Engineer: The target is cysteine dioxygenase type I from Alphaproteobacteria.

Target sequence: MPKEGIPSFQSTINIASLVQEACTAVACAAPDCHKDEIAHLMEHVLPRIQLEDFADTPVNTRGYRRKVLYAHPSGFFSVLQLEWQPGAETPVHGHNAWGCVGVISGEIGCETYDRCDASEGGVRSNGKITAGAGAVATVNPNPEGIHRLFNPTDKVATTLHIYGMDLSANPCAVNVTYGSSAHRN

Starting minibinder sequence: GPKFDSPEEEERFDHYIDIYSVMKMKAEQNPGLRGAVDRFARRLNRTDDPREADRLFEEFLAEVRRIEQ

Structure prediction before any mutation:
Amino acid sequence: MPKEGIPSFQSTINIASLVQEACTAVACAAPDCHKDEIAHLMEHVLPRIQLEDFADTPVNTRGYRRKVLYAHPSGFFSVLQLEWQPGAETPVHGHNAWGCVGVISGEIGCETYDRCDASEGGVRSNGKITAGAGAVATVNPNPEGIHRLFNPTDKVATTLHIYGMDLSANPCAVNVTYGSSAHRN
Amino acid sequence: GPKFDSPEEEERFDHYIDIYSVMKMKAEQNPGLRGAVDRFARRLNRTDDPREADRLFEEFLAEVRRIEQ
Repeated sequence: MPKEGIPSFQSTINIASLVQEACTAVACAAPDCHKDEIAHLMEHVLPRIQLEDFADTPVNTRGYRRKVLYAHPSGFFSVLQLEWQPGAETPVHGHNAWGCVGVISGEIGCETYDRCDASEGGVRSNGKITAGAGAVATVNPNPEGIHRLFNPTDKVATTLHIYGMDLSANPCAVNVTYGSSAHRN
Repeated sequence: GPKFDSPEEEERFDHYIDIYSVMKMKAEQNPGLRGAVDRFARRLNRTDDPREADRLFEEFLAEVRRIEQ
């Protein structure tokens, strides 16, 4: 029997409520459980989340924009929202903390990599997947969790990201960039 | 779109955008910064010239320093 999902109009959750629930989750769990607790939270809130307006936030040269919504005062996590123009993509990168990404609307592609000293850039692709609204994925810190995210569609995509570190000074601090890139645009 | 002359110019522009993002959040806690941050974003969005982007960023940083003193 096909499932008719619960209609999204029932209740919405704003960013402040998500942050409060995330703060509770990390306060009640040991640090090595924070990634999984946050992933669980993301799975429940994504269908109902109301994102903030990007307002005047510029789109970068790679076709996406991001807004830092929250940074926990003790550095336990930061919350970001991203918008991806058609064809937008990140560099190939790993992460200095655990991360959790949820797709709010549209589709996002993810290509994963392993460290490989023999390959150009020191990484080798494991393959690609794409996922639509409601999908949640996590990464472990470098040298695991090396990937490239991209919007393979002709529609705008929107994602919510939570990382296990303080990004209030510099959002790029979470990334460890690798030199290998499949694109030359 | 606008063509920066080098990958270094693209990276610098993307860095300015990242700094804007965190300064927007900081401005929620310091209303004195709000005007400077909003002006910087609007002007950056309207320029395709990397020299103008560099100048806008320098003006923005100078303004932030004056406000936070």

Analyst: All structures and binding effects here are model predictions, and experiments might show something different.

Engineer: What does D14H/D18Q do to the starting design?

Analyst: It is predicted to diminish binding greatly. In the binder's first helix, Asp14 rests against the target's loop residues Asn60 and Thr61, hydrogen bonding to Thr61's side chain and backbone. Asp18 forms a salt bridge with the target's Arg66 and touches Pro171. With both carboxylates gone, the binder has no reliable placement, though this design cannot separate the two losses.

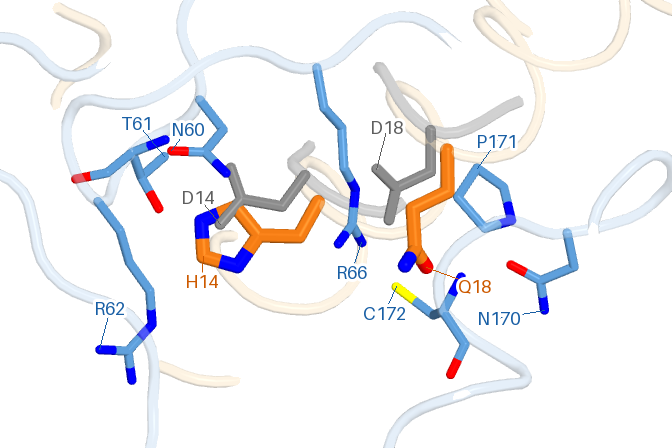
D14H/D18Q is overlaid on the earlier pose near the target's Asn60, Thr61 and Arg66, with old side chains gray, new ones orange and target residues blue. Dashes in these pictures mark polar contacts in a single prediction; some don't hold up in repeat predictions, and the text doesn't count them.

Engineer: How does N45K, in the second helix, compare with the start?

Analyst: Predicted binding is essentially unchanged. Asn45 hydrogen bonds to the backbone of the target's Asp56 and lies against Pro58. Lysine bonds to the backbone of neighboring Ala55 instead, apparently an even trade. The starting design remains the running best.

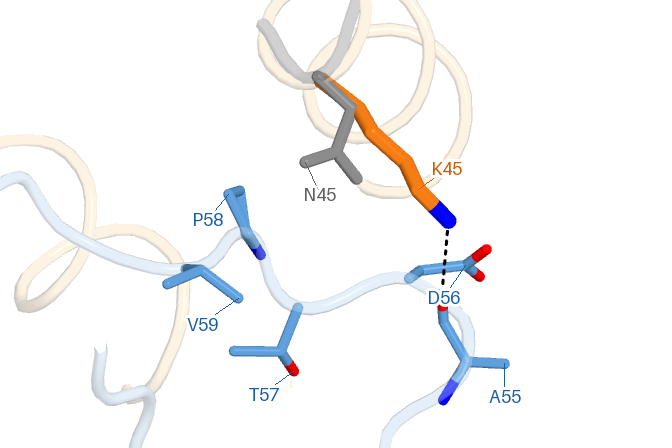
N45K is shown with the target's Ala55, Asp56 and Pro58.

Engineer: And L44N, next door?

Analyst: That design is a poorer predicted binder. Leu44 only grazes the target's Pro58, and asparagine makes no lasting contact. Other losses follow: the binder's Tyr20 leaves the target's Asp56, and Asn45 loses its hold on Asp56 and Pro58. The hydrophobic leucine may help position these neighbors, and it stays.

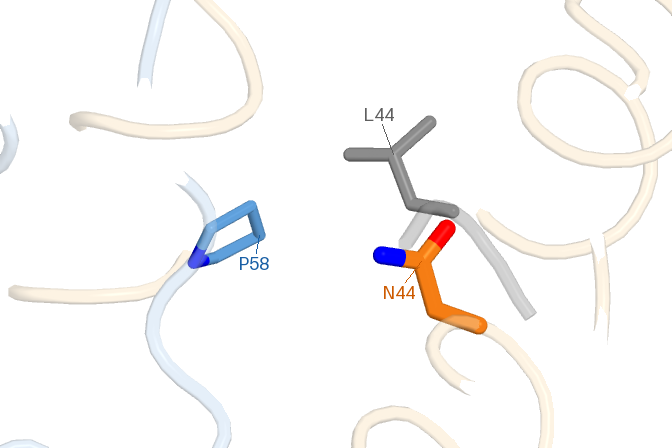
L44N appears beside the target's Pro58.

Engineer: What about F13M/Y20F in the first helix?

Analyst: The pair is computed to be unfavorable. Phe13 brushes the target's Thr61, while Tyr20 lies along Asp56, Thr57 and Pro58. The mutations remove an aromatic ring at 13 and a hydroxyl at 20, and no dependable pose emerges. Either could be responsible, and neither is kept.

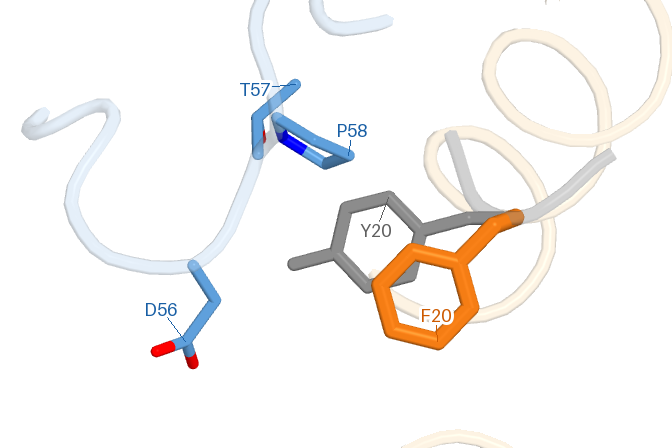
Y20F is shown against the target's Asp56, Thr57 and Pro58.

Engineer: How does D18H fare on its own?

Analyst: It makes a much poorer predicted binder, with no trustworthy pose. Histidine is mostly neutral and cannot reproduce aspartate's salt bridge to the target's Arg66. Since this mutation comes alone, it suggests that the negative charge at binder position 18 matters in its own right.

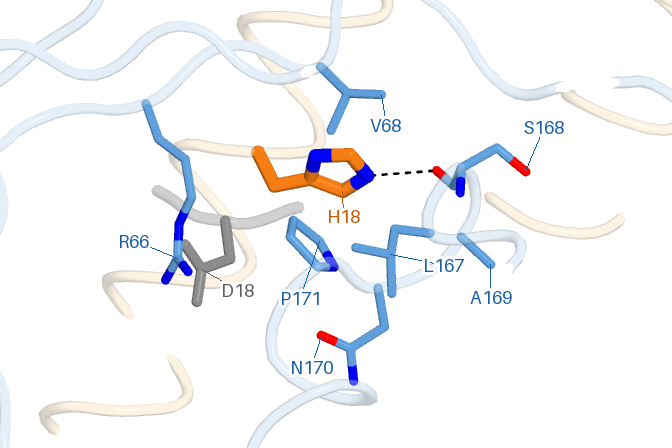
D18H is shown near the target's Arg66 and Pro171.

Engineer: What happens with V22P?

Analyst: It is computed to be strongly unfavorable. The binder's Val22 nestles against the target's Ser168, Ala169 and Pro171, and with proline the binding arrangement becomes uncertain. Proline lacks the backbone hydrogen that a helix needs, so it probably distorts the helix carrying most of the interface.

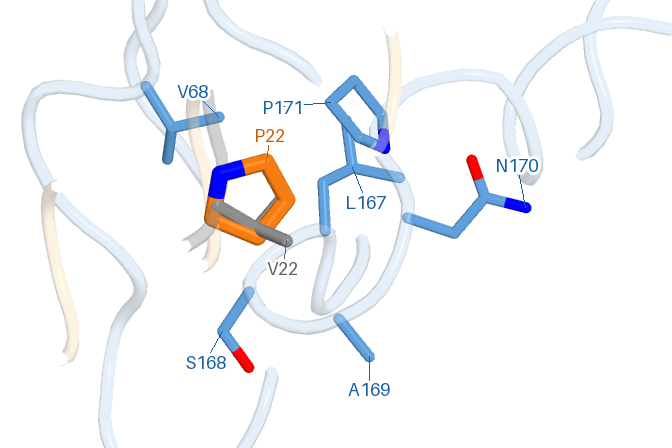
V22P is drawn with the target's Ser168, Ala169 and Pro171.

Engineer: And I17R?

Analyst: This is predicted to diminish binding sharply. The binder's Ile17 sits against the target's Pro58 and Asn60, whereas the arginine design finds no convincing pose. A long, charged side chain probably fits badly where a compact hydrophobic one covers the proline ring. The starting design is still the running best.

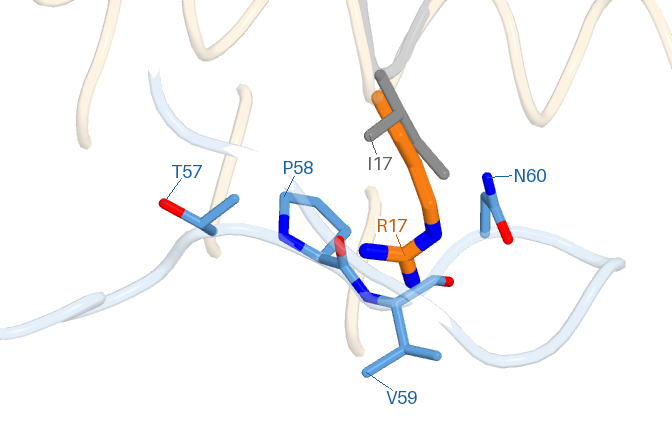
I17R is overlaid on the earlier pose beside the target's Pro58 and Asn60.

Engineer: What does M25F do?

Analyst: It gives a better predicted binder and becomes the running best. Met25, in the first helix, touches the target's Val68, Tyr70 and Ser168. Phenylalanine spreads along the strand, over Val68, Leu69, Tyr70 and Ala71, and its broad, rigid ring likely suits this largely hydrophobic stretch.

Elsewhere, the binder's Phe13, His15 and Asp18 gain packing against the target's Thr61, Cys172 and Arg66, respectively. Meanwhile, Asp18 leaves Pro171, Tyr20 leaves Asp56, and the binder's Ser21 loses its hydrogen bond to the target's Val68 backbone.

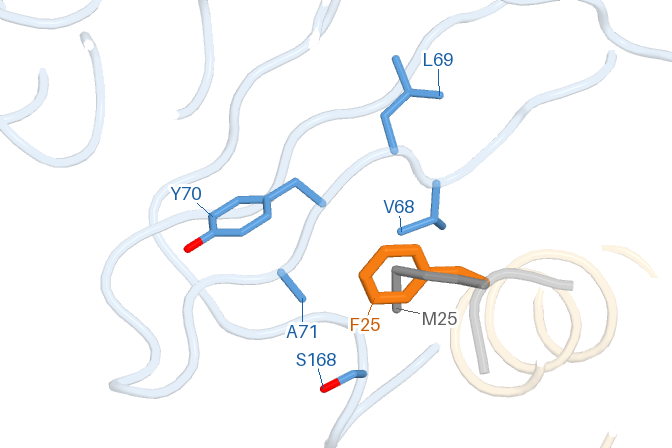
M25F is shown along the target's Val68, Leu69, Tyr70 and Ala71.

Engineer: With Phe25 in place, how does V22N fare?

Analyst: It is a far poorer predicted binder. In the running best, Val22 contacts the target's Leu167, Ser168 and Pro171. Asparagine touches Ser168, Ala169 and Pro171 and adds hydrogen bonds to the Ser168 and Ala169 backbone. However, the binder's Ser21 loses a hydrogen bond to the target's Arg66, and Asp18 shifts its packing from Arg66 to Cys172, which the binder's His15 leaves. The new bonds may not repay that disturbance and the cost of burying a polar group. Valine stays.

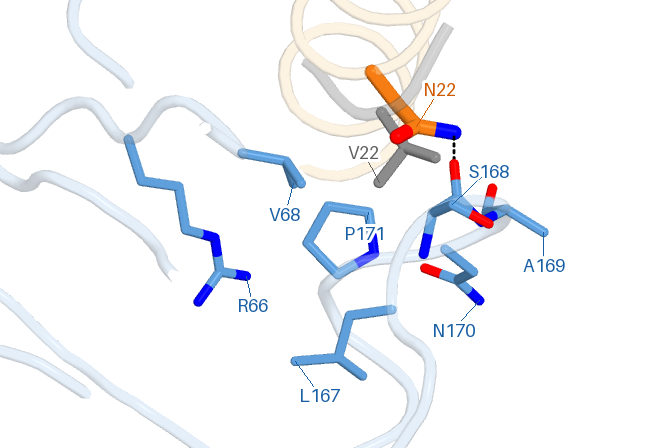
V22N is shown by the target's Leu167, Ser168, Ala169 and Pro171.

Engineer: What about I17V/E28K?

Analyst: Together they are predicted to boost binding, and both carry forward in the running best. Val17 preserves isoleucine's contacts with the target's Pro58 and Asn60. Further along the helix, Glu28 has no persistent partner, but Lys28 forms a salt bridge with the target's Glu52.

The binder's Ser21 also gains a hydrogen bond to the target's Arg66 backbone in place of its earlier bond to that residue. Val22 picks up Ala169 and Phe25 picks up Ser168, while His15 and Asp18 lose their packing on Cys172 and Arg66. The new charge pair is a plausible cause of the gain, but neither mutation is isolated.

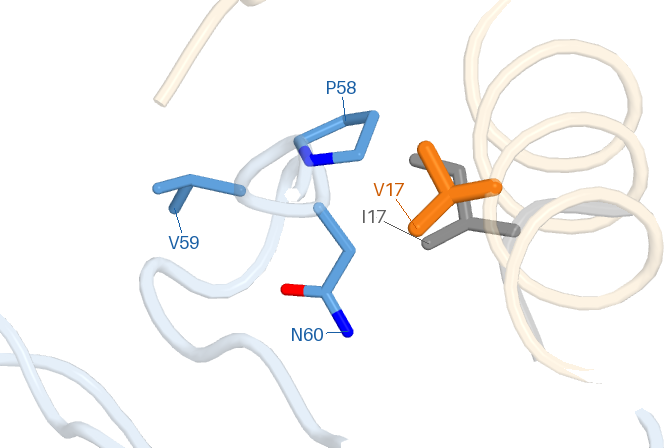
I17V is drawn beside the target's Pro58 and Asn60.

Engineer: How does D14S compare with that design?

Analyst: It is computed to be highly unfavorable, and the binder no longer settles into a clear pose. Serine can hydrogen bond, but it is shorter than aspartate and uncharged. It probably cannot engage the target's Thr61 through both side chain and backbone as Asp14 does.

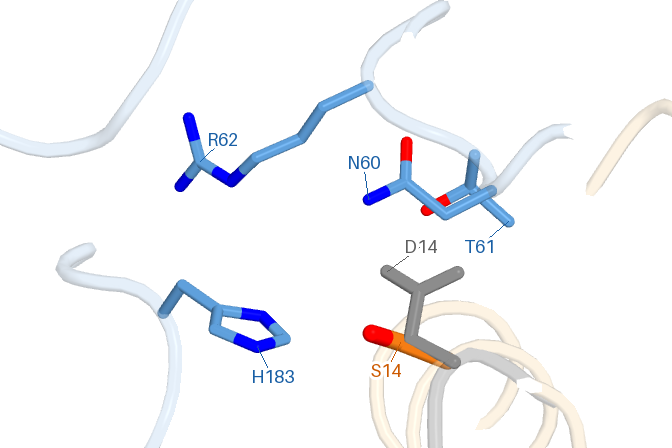
D14S is overlaid on the earlier pose near the target's Asn60, Thr61 and Arg62.

Engineer: And E10Y/K28D?

Analyst: That combination is predicted to diminish binding. Tyr10 rests on the target's Thr61 as Glu10 does, and the binder's Leu44 gains contact with Pro58. Asp28, though, loses lysine's salt bridge to the target's Glu52 and finds no other partner. This fits a preference for positive charge at 28, although tyrosine may share the blame. Both are dropped.

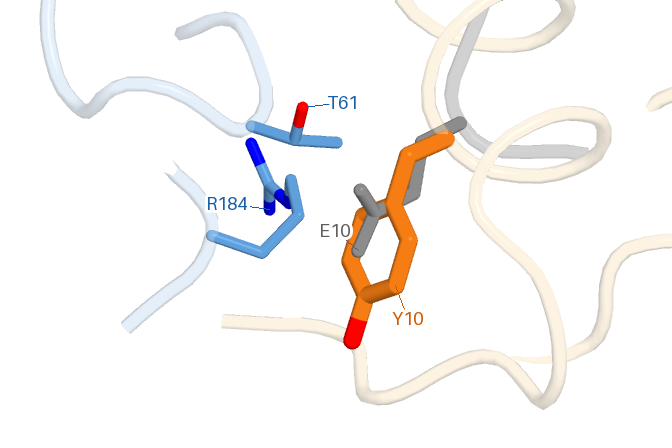
E10Y is shown with the target's Thr61 and Arg184.

Engineer: What does G1S do at the binder's N-terminus?

Analyst: It is computed to be about neutral. Gly1 only skims the target's Val59 and Asn60, and serine makes no stable contact, so little seems to depend on a side chain here. The running best keeps glycine.

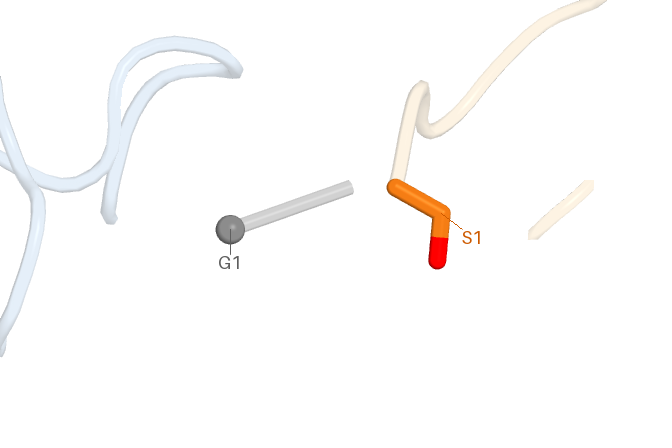
G1S is shown with the old binder overlaid on the new pose and no target residue close enough to draw.

Engineer: How about D14Q?

Analyst: Glutamine yields a much poorer predicted binder, without a credible pose. Its amide can accept hydrogen bonds, but it is neutral and reaches farther than Asp14. The target's Asn60 and Thr61 loop seems to need aspartate's particular length, its charge, or both.

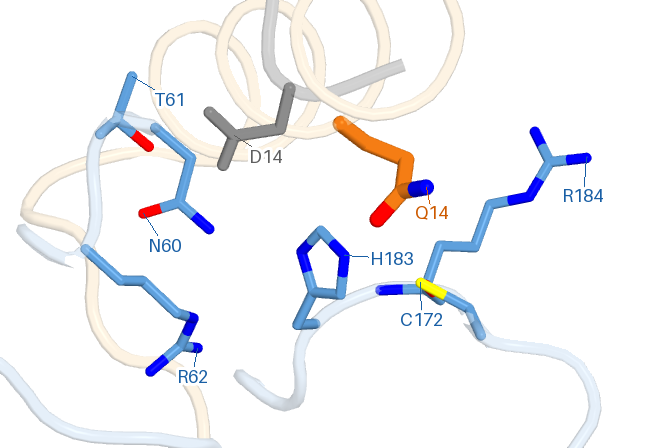
D14Q is overlaid on the earlier pose by the target's Asn60, Thr61 and Arg62.

Engineer: What happens with A41H, in the second helix?

Analyst: It is predicted to diminish binding severely. Ala41 fits against the target's Asp56 and Pro58; histidine retains only Asp56, and the binder shifts. Its Lys24 gains a salt bridge to Asp56, but Tyr20 loses the target's Thr57, and Asn45 loses both its Asp56 backbone bond and its Pro58 contact. The ring is probably too bulky for this close approach, so alanine stays.

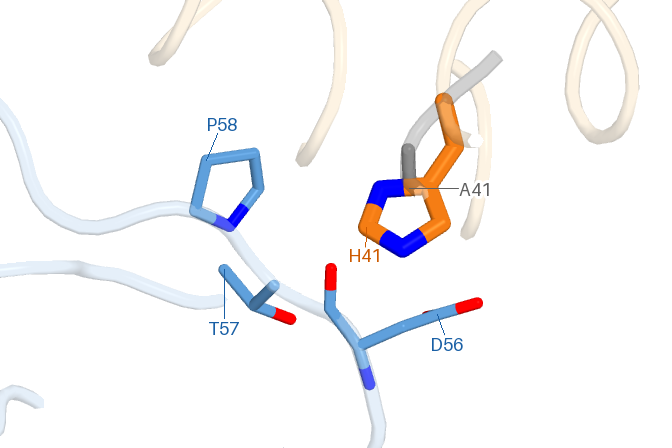
A41H is shown against the target's Asp56, Thr57 and Pro58.

Engineer: And D14A?

Analyst: The computed effect is very unfavorable, with no well-defined pose. Alanine favors helices, but its methyl group cannot replace the hydrogen bonds from Asp14 to the target's Thr61. Crowding is unlikely with so small a residue, which points to the missing carboxylate.

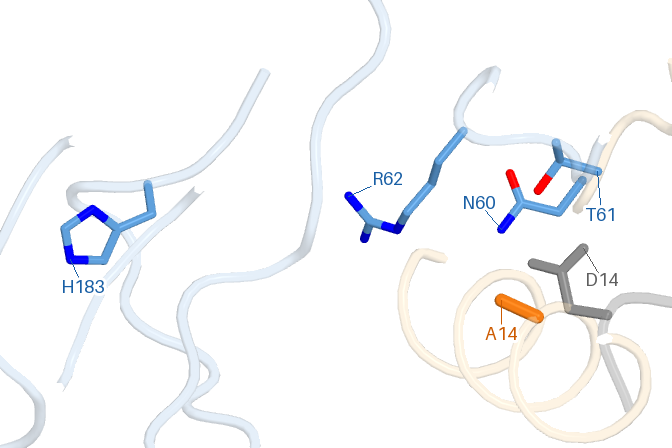
D14A is drawn near the target's Asn60, Thr61 and Arg62.

Engineer: How does D14Y fare?

Analyst: It too is a far poorer predicted binder that cannot be placed reliably. Tyrosine offers more surface, but its hydroxyl lies well beyond where aspartate meets the target's Thr61. Small, polar and aromatic replacements all do badly, suggesting that this loop wants a short, negatively charged acceptor. The running best retains Asp14.

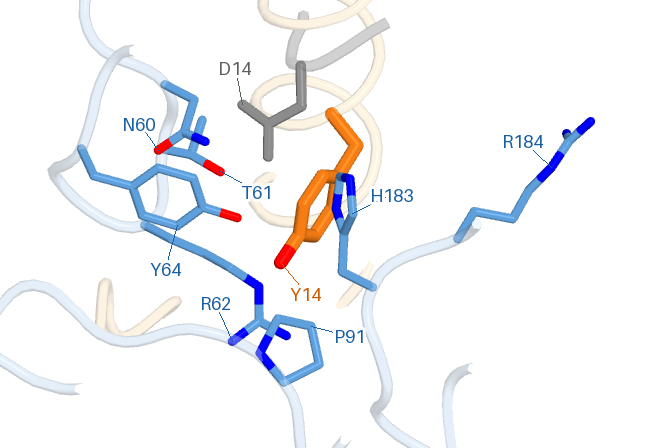
D14Y is overlaid on the earlier pose near the target's Asn60, Thr61, Arg62 and Tyr64.

Engineer: What does K24D do?

Analyst: It is predicted to boost binding greatly and becomes the running best. Lys24, in the first helix, has no regular partner, whereas Asp24 forms a salt bridge with Lys67 on the target's strand. The reversal probably turns an unhelpful positive charge near that lysine into an attraction. The binder's Gly1 backbone also gains a hydrogen bond to the target's Gln85. The binder's Lys28 now lies near Lys67, a possible repulsion that Asp24 may soften.

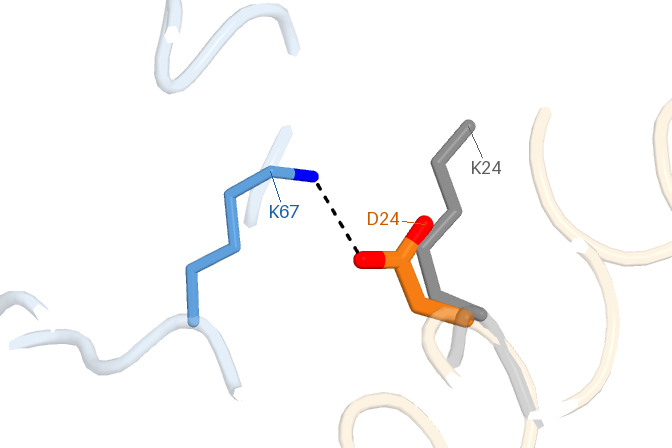
K24D is shown with the target's Lys67.

Engineer: Which design is best overall?

Analyst: The one carrying I17V/K24D/M25F/E28K. It is a much better predicted binder than the start, and its modelled interface is a confident one.

Final sequence: GPKFDSPEEEERFDHYVDIYSVMDFKAKQNPGLRGAVDRFARRLNRTDDPREADRLFEEFLAEVRRIEQ

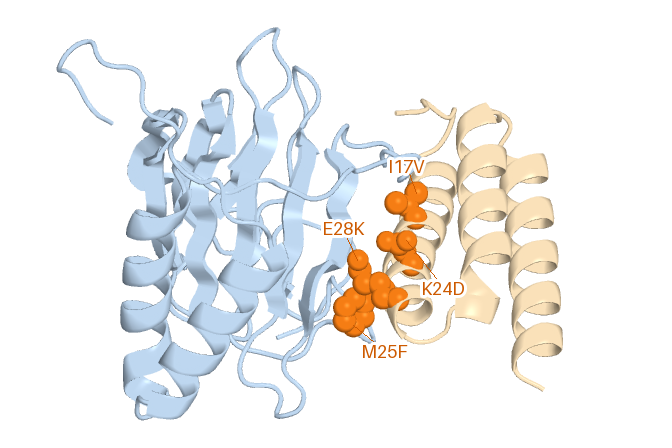
The whole final complex shows the target in pale blue and the binder in pale orange, with side chains that differ from the start as orange spheres.

Engineer: So what does this target want from a binder?

Analyst: The predictions favor a first helix with precisely placed aspartates: Asp14 hydrogen bonding to the target's Thr61, Asp18 pairing with Arg66, and Asp24 pairing with Lys67. Lysine at binder position 28 complements the target's Glu52, though its separate contribution is uncertain.

They also favor hydrophobic side chains sized to their sites: phenylalanine at 25 over the target's Val68 to Ala71, valine or isoleucine at 17 on Pro58, and valine at 22 against the Ala169 loop. Around the target's Asp56 to Pro58, the favored design keeps Tyr20, a small Ala41 and a hydrophobic Leu44. Binder positions 1 and 45 tolerate the changes tried.

The predictions argue against replacing the aspartates at 14 or 18, putting arginine at 17, proline or asparagine at 22 or asparagine at 44, and adding bulk at 41. New hydrogen bonds or salt bridges can accompany weaker predicted binding when the surrounding contacts suffer.